# Minibinder variants against an ArsR-type helix-turn-helix protein

Target, an HTH arsR-type domain-containing protein from the Terrabacteria group: MISKALSDPNRYQILMLLSKFERGELEELCCNSPEEGLCNCDIVSTLGVIQSRVSYHMKELVDAGLVKEETRGKWKFYSLNRETLREYIRQMNLDYNL

Starting minibinder, 89 residues: HRRRRIIEKMERVVARTERETQLFKEAEQDVRRMAREVKRKAEAGEDPEAVAELAEETAFNAELNAHSYQHLMAANQRKLAELQEELAQ

Predicted starting complex, target first:
Amino acid sequence: MISKALSDPNRYQILMLLSKFERGELEELCCNSPEEGLCNCDIVSTLGVIQSRVSYHMKELVDAGLVKEETRGKWKFYSLNRETLREYIRQMNLDYNL
Amino acid sequence: HRRRRIIEKMERVVARTERETQLFKEAEQDVRRMAREVKRKAEAGEDPEAVAELAEETAFNAELNAHSYQHLMAANQRKLAELQEELAQ
């Protein structure tokens, strides 16, 4: 459920990091592949969180449909699932009569 | 001043390298704890499918950690070399 996935501060930080990445607002990245998404190594380095914890949070975000994961060789790349986010916003607008 | 800005960038790369080195020492310790848990669960006769899954996850994390660390260190070294060259100009 999207609401549950959004409630954790760490998962929210990951989403904000992905948003900044896609706006081109992140500097000094070791993986320079913007079309593929943000590399797991840059997430680990930027957040200061070991890979197993990143993997746990990413599983929750992917299962909720908020994040897309692509595996390229031995690397994982992550990007926002904007369709899911737009649908969530549309549902909120309906629920709250905005 | 241009030279001071370059030196400040170099200092940030060094600090990042030190932080990442410590982070991957923690990641190595985490993988070792996972491996011990795999062994404990197997010896306790816990669900073989769950034990195998944890073993696979442990091996995957070990590989990913090693590749991530090597990649980050190589990137830091390249950046330092670039900044050193800029400073010399």
């Amino acid at each position: 459920m999207i609401s549950k996935a959004l409630s954790d501060p760490n998962r929210y930080q990951i989403l904000m990091l992905l948003s900044k990445f896609e706006r081109g607002e992140l500097e000094e990245l070791c993986c320079n592949s913007p079309e593929e998404g943000l590399c797991n190594c840059d997430i680990v380095s930027t957040l200061g969180v070991i890979q197993s914890r990143v993997s746990y949070h990413m599983k929750e975000l992917v299962d909720a449909g908020l994040v897309k994961e692509e595996t390229r060789g031995k690397w994982k790349f992550y990007s926002l699932n904007r369709e899911t986010l737009r649908e969530y916003i549309r549902q909120m607008n309906l629920d709250y009569n905005l | 001043h241009r030279r001071r800005r370059i030196i400040e960038k170099m200092e940030r790369v060094v600090a990042r390298t030190e932080r990442e080195t410590q982070l991957f020492k923690e990641a190595e310790q985490d993988v070792r704890r996972m491996a011990r848990e795999v062994k404990r669960k197997a010896e306790a006769g816990e669900d073989p499918e769950a034990v195998a899954e944890l073993a696979e996850e442990t091996a995957f994390n070990a590989e990913l950690n090693a590749h991530s660390y090597q990649h980050l260190m190589a990137a830091n070294q390249r950046k330092l070399a670039e900044l050193q060259e800029e400073l010399a100009q």

The binder meets the target with two helices. In the starting design, helix 1 lies across target Val44 and Ser45 and the loop formed by Gly48, Val49 and Ile50, and also reaches Glu28 and Ser52. Helix 2 covers target Cys30, Asn40 and Gln51, along with Lys74, Trp75 and Lys76.

All structures and outcomes here are computational predictions, evaluated at the interface rather than measured. Each mutant is made from and compared with the working design, the best sequence up to that point.

## 1. Leu23Asp

Should Leu23Asp be made, recognition of the target is predicted to deteriorate sharply. Binder Leu23, on helix 1, rests against target Val44, Gly48, Val49 and Ile50. The mutant cannot be placed reliably on the target, so its contacts are unknown. A short, charged side chain probably pays heavily for shedding water against this nonpolar patch. Leucine stays.

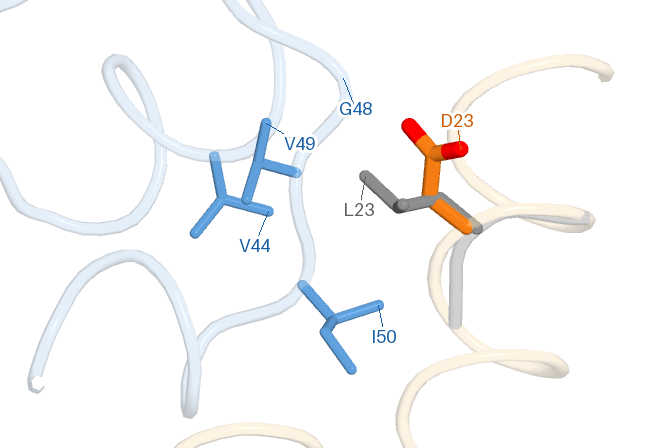
Leu23Asp laid onto the earlier design's pose, with the old side chain in gray, the new one in orange, and target Val44, Gly48, Val49 and Ile50 in blue. Throughout, dashed lines are the polar contacts of just the one model drawn; a bond that most other predictions lack is treated as absent in the text.

## 2. Glu57Phe

Glu57Phe improves predicted binding. Glutamate at this helix 2 position has no stable partner, whereas phenylalanine lies against target Ser52, Ser55 and Tyr56. Binder Met34 and Asn61 also come into contact with target Ser52, and Asn61 gains a hydrogen bond to target Ser55. The broad ring appears to extend the interface along this target helix and help its neighbors settle there. Phe57 enters the working design.

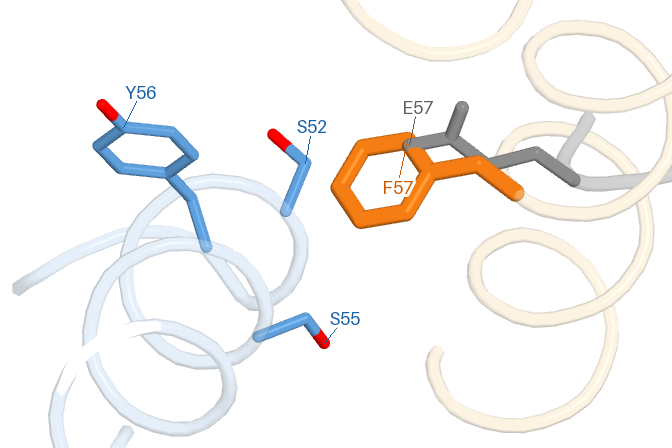
Glu57Phe with target Ser52, Ser55 and Tyr56.

## 3. Phe57Thr

As a result of Phe57Thr, computed affinity decreases. Threonine keeps none of the ring's contacts with target Ser52, Ser55 and Tyr56, and the interactions just gained by binder Met34 and Asn61 disappear too. It is probably too short to span the gap, which supports the idea that the ring organizes this patch. Phe57 is retained.

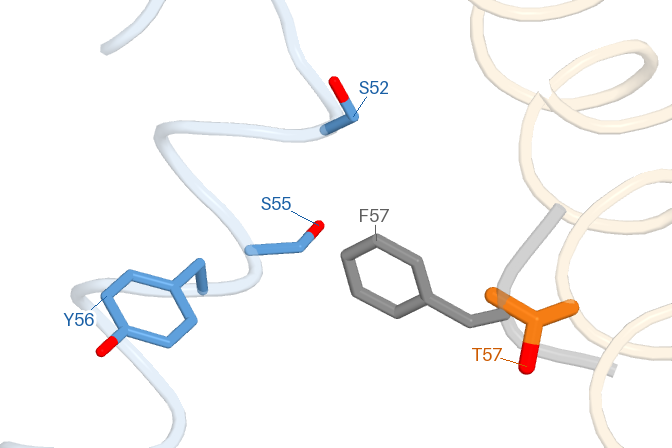
Phe57Thr beside target Ser52, Ser55 and Tyr56.

## 4. Phe60Glu

The binder bearing Phe60Glu is predicted to outperform the working design. Phenylalanine on helix 2 leans against target Lys76; glutamate keeps that contact and adds a salt bridge. Binder Leu64 also reaches Lys76, while binder Phe24 loses target Val44. The charge pair is a tempting explanation, but the benefit may instead come from replacing a rigid, hydrophobic ring with a flexible, polar side chain beside the lysine. Glu60 is carried forward.

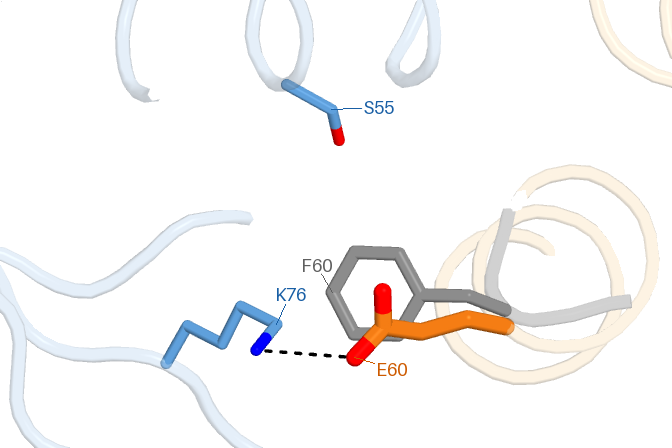
Phe60Glu with target Ser55 and Lys76.

## 5. Ala27Gly

When Ala27Gly is introduced into the working design, modelled binding improves. Alanine on helix 1 sits against target Ile50, which glycine only grazes. Elsewhere, binder Phe24 regains target Val44, binder Asn65 meets target Gln51, and binder Leu72 leaves target Ser45. Glycine usually costs a helix some stability, but removing the methyl group may let the binder seat more comfortably around Ile50. Gly27 joins Phe57 and Glu60 in the working design.

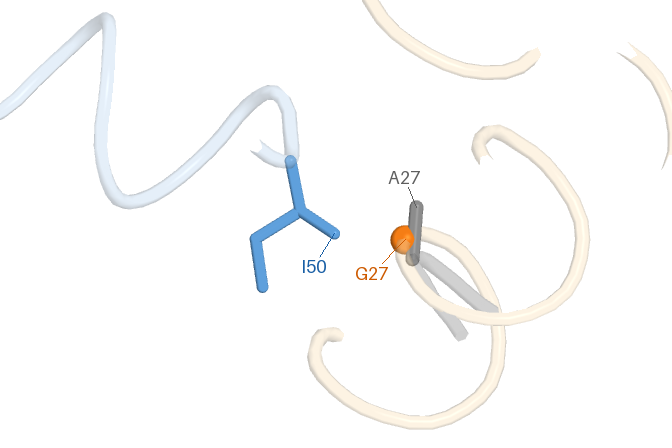
Ala27Gly next to target Ile50.

## 6. Leu23Met

Should Leu23Met be made, recognition of the target is expected to deteriorate. Methionine touches the same target residues as leucine: Val44, Gly48, Val49 and Ile50. At target Ser45, packing by binder Glu20 is lost and packing by binder Leu72 returns. These contacts do not clearly explain the decline, though ordering a more flexible side chain may carry a cost. Leu23 is kept.

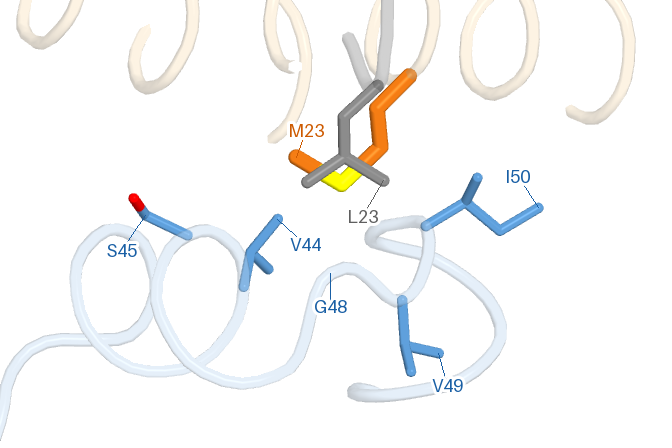
Leu23Met with target Val44, Ser45, Gly48, Val49 and Ile50.

## 7. Ser68Ile

Ser68Ile greatly weakens predicted binding. Serine on helix 2 forms a hydrogen bond to target Asn40 and sits against Cys41. Isoleucine touches target Asn40, Cys41, Val44 and Gln51, but its side chain cannot make that bond. On helix 1, Leu23 and Phe24 both lose target Val44, and Glu20 no longer packs against target Ser45.

A new hydrogen bond from binder Asn61 to target Gln51 and contact between binder Leu72 and target Ser45 do not compensate. The branched side chain probably both removes a useful polar interaction and crowds helix 1 away from its partners. Ser68 stays.

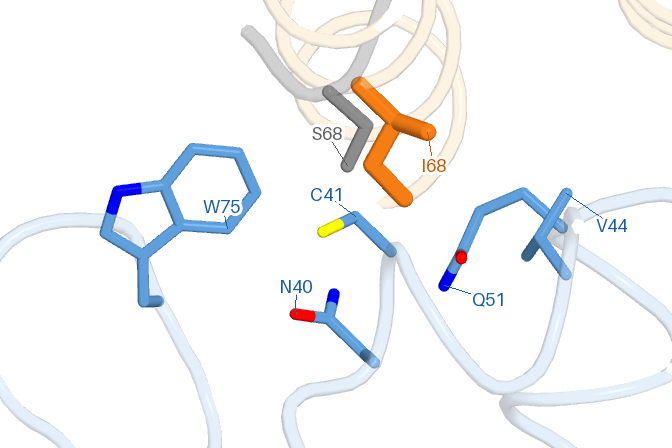
Ser68Ile among target Asn40, Cys41, Val44, Gln51 and Trp75.

## 8. Phe24Trp

As a result of Phe24Trp, predicted affinity decreases. Phenylalanine on helix 1 contacts target Val44, while tryptophan finds no lasting partner. Binder Leu23 also loses target Ile50, although binder Phe57 picks up target Tyr56. The larger indole may not fit the space that the phenyl ring occupies beside Val44. The working design keeps Phe24.

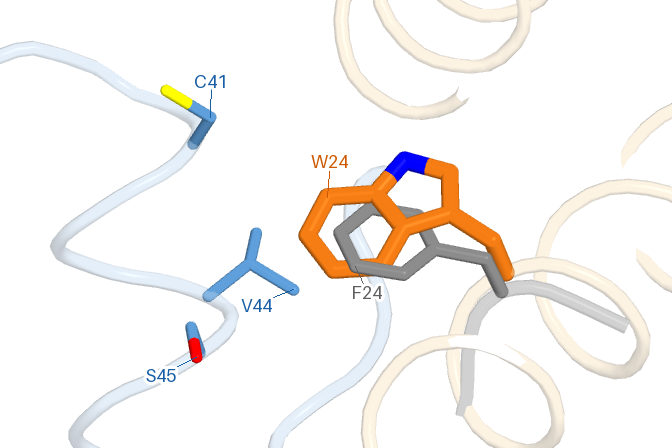
Phe24Trp with target Cys41, Val44 and Ser45.

## 9. Glu60Gln

The binder bearing Glu60Gln is predicted to perform like the working design. The neutral amide gives up the salt bridge and only brushes target Lys76. Binder His71 loses its hydrogen bond to the backbone of target Cys30, and binder Phe57 gains target Tyr56. This suggests that glutamate's advantage over phenylalanine does not depend on its negative charge. Glu60 remains.

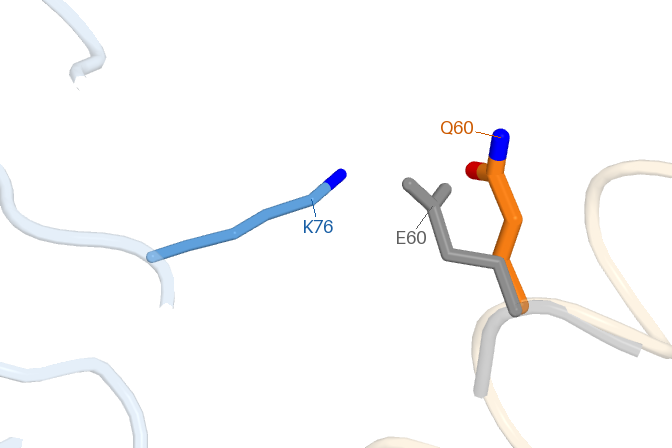
Glu60Gln beside target Lys76.

## 10. Glu26His

When Glu26His is introduced into the working design, computed binding is essentially unchanged. Both side chains merely skim target Ile50, and no other contact shifts. This helix 1 position appears to lie at the rim of the interface, where exchanging a carboxylate for an imidazole matters little. The mutation is not adopted.

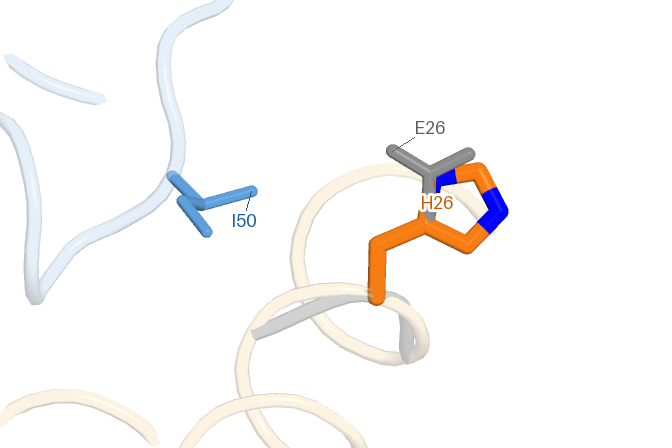
Glu26His with target Ile50.

## 11. Glu60Arg

Should Glu60Arg be made, recognition of the target is expected to continue much as before. Arginine loses both the packing and the salt bridge with target Lys76 and settles on no other partner. Its long side chain can presumably turn toward solvent and avoid the like charge. With acidic, neutral and basic residues faring alike, polarity and flexibility seem more relevant here than charge. Glu60 is retained.

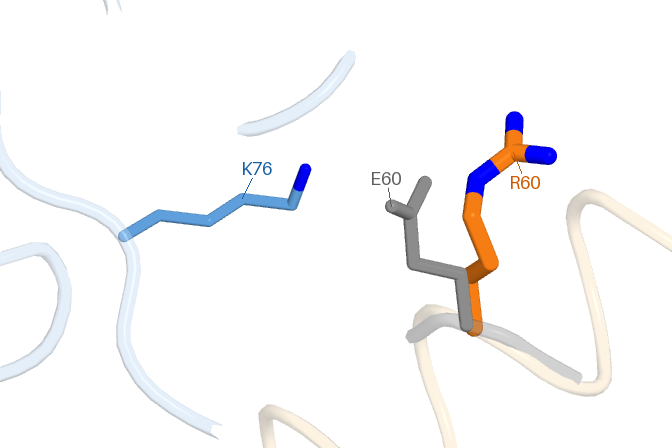
Glu60Arg near target Lys76.

## 12. Leu23Ile

Leu23Ile has no appreciable effect on predicted binding. Isoleucine keeps contact with target Gly48 but not with Val44, Val49 or Ile50. Contacts alone do not account for this, since methionine keeps them all and fares worse. A compact, branched hydrophobic side chain may be what suits this loop. Leu23 stays in place.

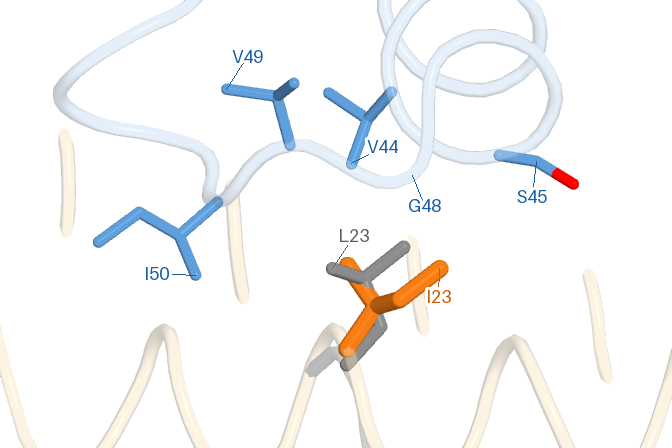
Leu23Ile with target Val44, Ser45, Gly48, Val49 and Ile50.

## 13. Leu72Met

With Leu72Met, modelled affinity holds. On helix 2, methionine rests against target Cys30 and Cys41 just as leucine does, and the surrounding contacts are undisturbed. The cysteines offer a fairly nonpolar surface that either side chain seems able to cover. The working design keeps Leu72.

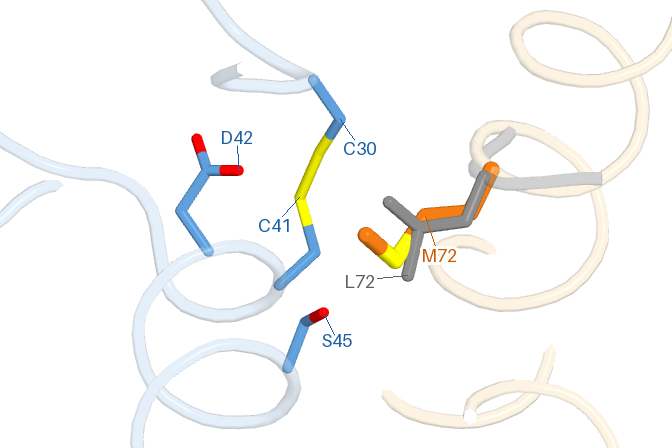
Leu72Met with target Cys30, Cys41, Asp42 and Ser45.

## 14. Phe57Tyr

The binder bearing Phe57Tyr is predicted to match the working design. There, phenylalanine lies against target Ser52 and Ser55. Tyrosine keeps the Ser55 contact and forms hydrogen bonds to the backbone of target Ser52 and Tyr56. Those bonds may only repay the cost of taking the hydroxyl out of water, leaving the shared aromatic ring as the likely useful feature. Phe57 is kept.

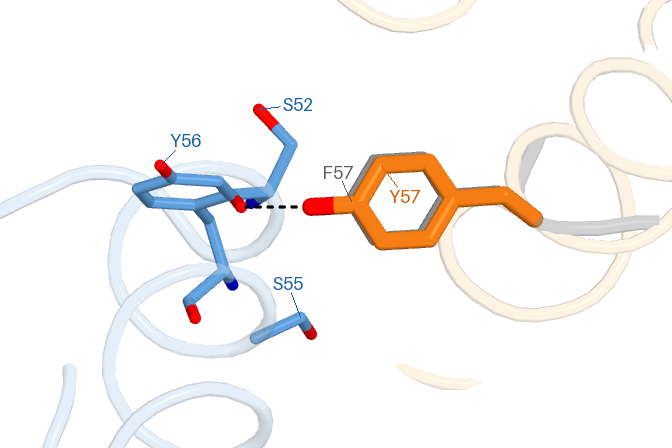
Phe57Tyr beside target Ser52, Ser55 and Tyr56.

## 15. Arg16Met

When Arg16Met is introduced into the working design, predicted binding stays about the same. Arginine on helix 1 forms a salt bridge with target Glu28, whereas methionine makes no persistent contact. Glu28 lies in a loop, and the charge pair may be exposed enough that water competes with it effectively. Arg16 remains.

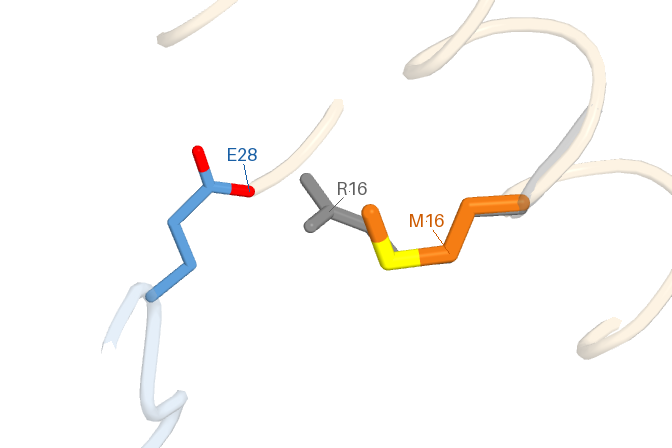
Arg16Met with target Glu28.

## 16. His71Trp

Should His71Trp be made, modelled recognition of the target will be largely unaltered. Histidine on helix 2 touches target Cys30 and Trp75 and forms a hydrogen bond to the Cys30 backbone. Tryptophan retains only the Trp75 contact, while binder His67 gains a hydrogen bond to that same residue. The gain may roughly offset the losses at Cys30. His71 is retained.

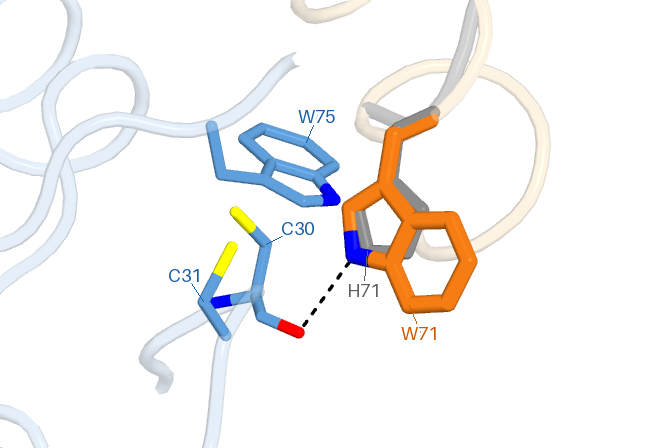
His71Trp with target Cys30, Cys31 and Trp75.

## 17. Glu26Leu

Glu26Leu has little effect on computed binding. Leucine could in principle pair well with target Ile50, but like glutamate it makes only glancing contact. Together with the histidine mutant, this suggests that binder position 26 is too peripheral for its chemistry to count for much. Glu26 stays.

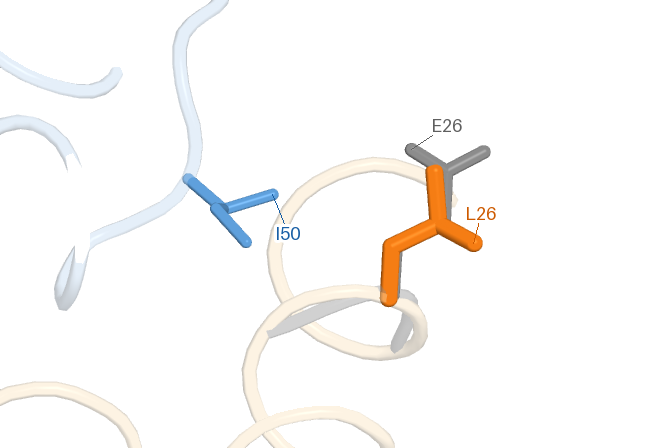
Glu26Leu near target Ile50.

## 18. Phe24Met

Following Phe24Met, predicted affinity holds. The ring's contact with target Val44 fades to a light touch, and binder Leu23 loses target Ile50. That Ile50 contact also disappears in the tryptophan mutant, so its loss alone is unlikely to explain the decline there. Flexible methionine may be accommodated where a bulky indole is not. Phe24 is kept.

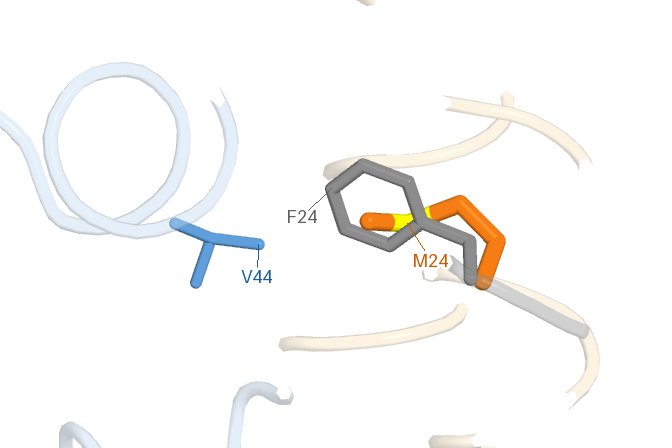
Phe24Met beside target Val44.

## The final design and what the target wants

The best design overall is the Ala27Gly/Glu57Phe/Phe60Glu mutant: HRRRRIIEKMERVVARTERETQLFKEGEQDVRRMAREVKRKAEAGEDPEAVAELAEFTAENAELNAHSYQHLMAANQRKLAELQEELAQ

It is predicted to bind far better than the starting design, and its interface is modelled with confidence.

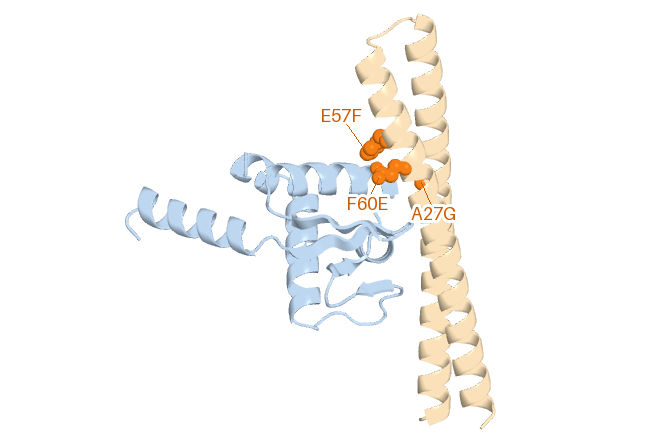
The whole final complex, with the target in pale blue, the binder in pale orange, and the side chains that differ from the start as orange spheres.

On binder helix 1, the predictions favor a branched hydrophobic residue at position 23, against target Val44 and the Gly48 to Ile50 loop. Leucine and isoleucine both serve, while methionine fares worse and aspartate far worse. Binder position 24 accepts phenylalanine or methionine beside Val44, but tryptophan is disfavored. At position 27, facing Ile50, glycine is preferred to alanine.

On helix 2, they favor an aromatic ring at position 57, either phenylalanine or tyrosine, to reach the target helix carrying Ser52 and Ser55. Position 60, near target Lys76, does best with a flexible polar residue, whatever its charge. At position 68, a small serine that bonds to target Asn40 is strongly preferred to isoleucine. Binder positions 16, 26, 71 and 72 tolerate the substitutions tried. Other contacting residues, including binder Glu20, Asp30, Asn61, Leu64 and His67, are not varied, so their preferences remain open.

Overall, the predictions favor side chains whose size and shape fit the surface over added salt bridges or hydrogen bonds. The changes they most strongly discourage are an acidic residue against the nonpolar loop at position 23 and hydrophobic bulk at position 68.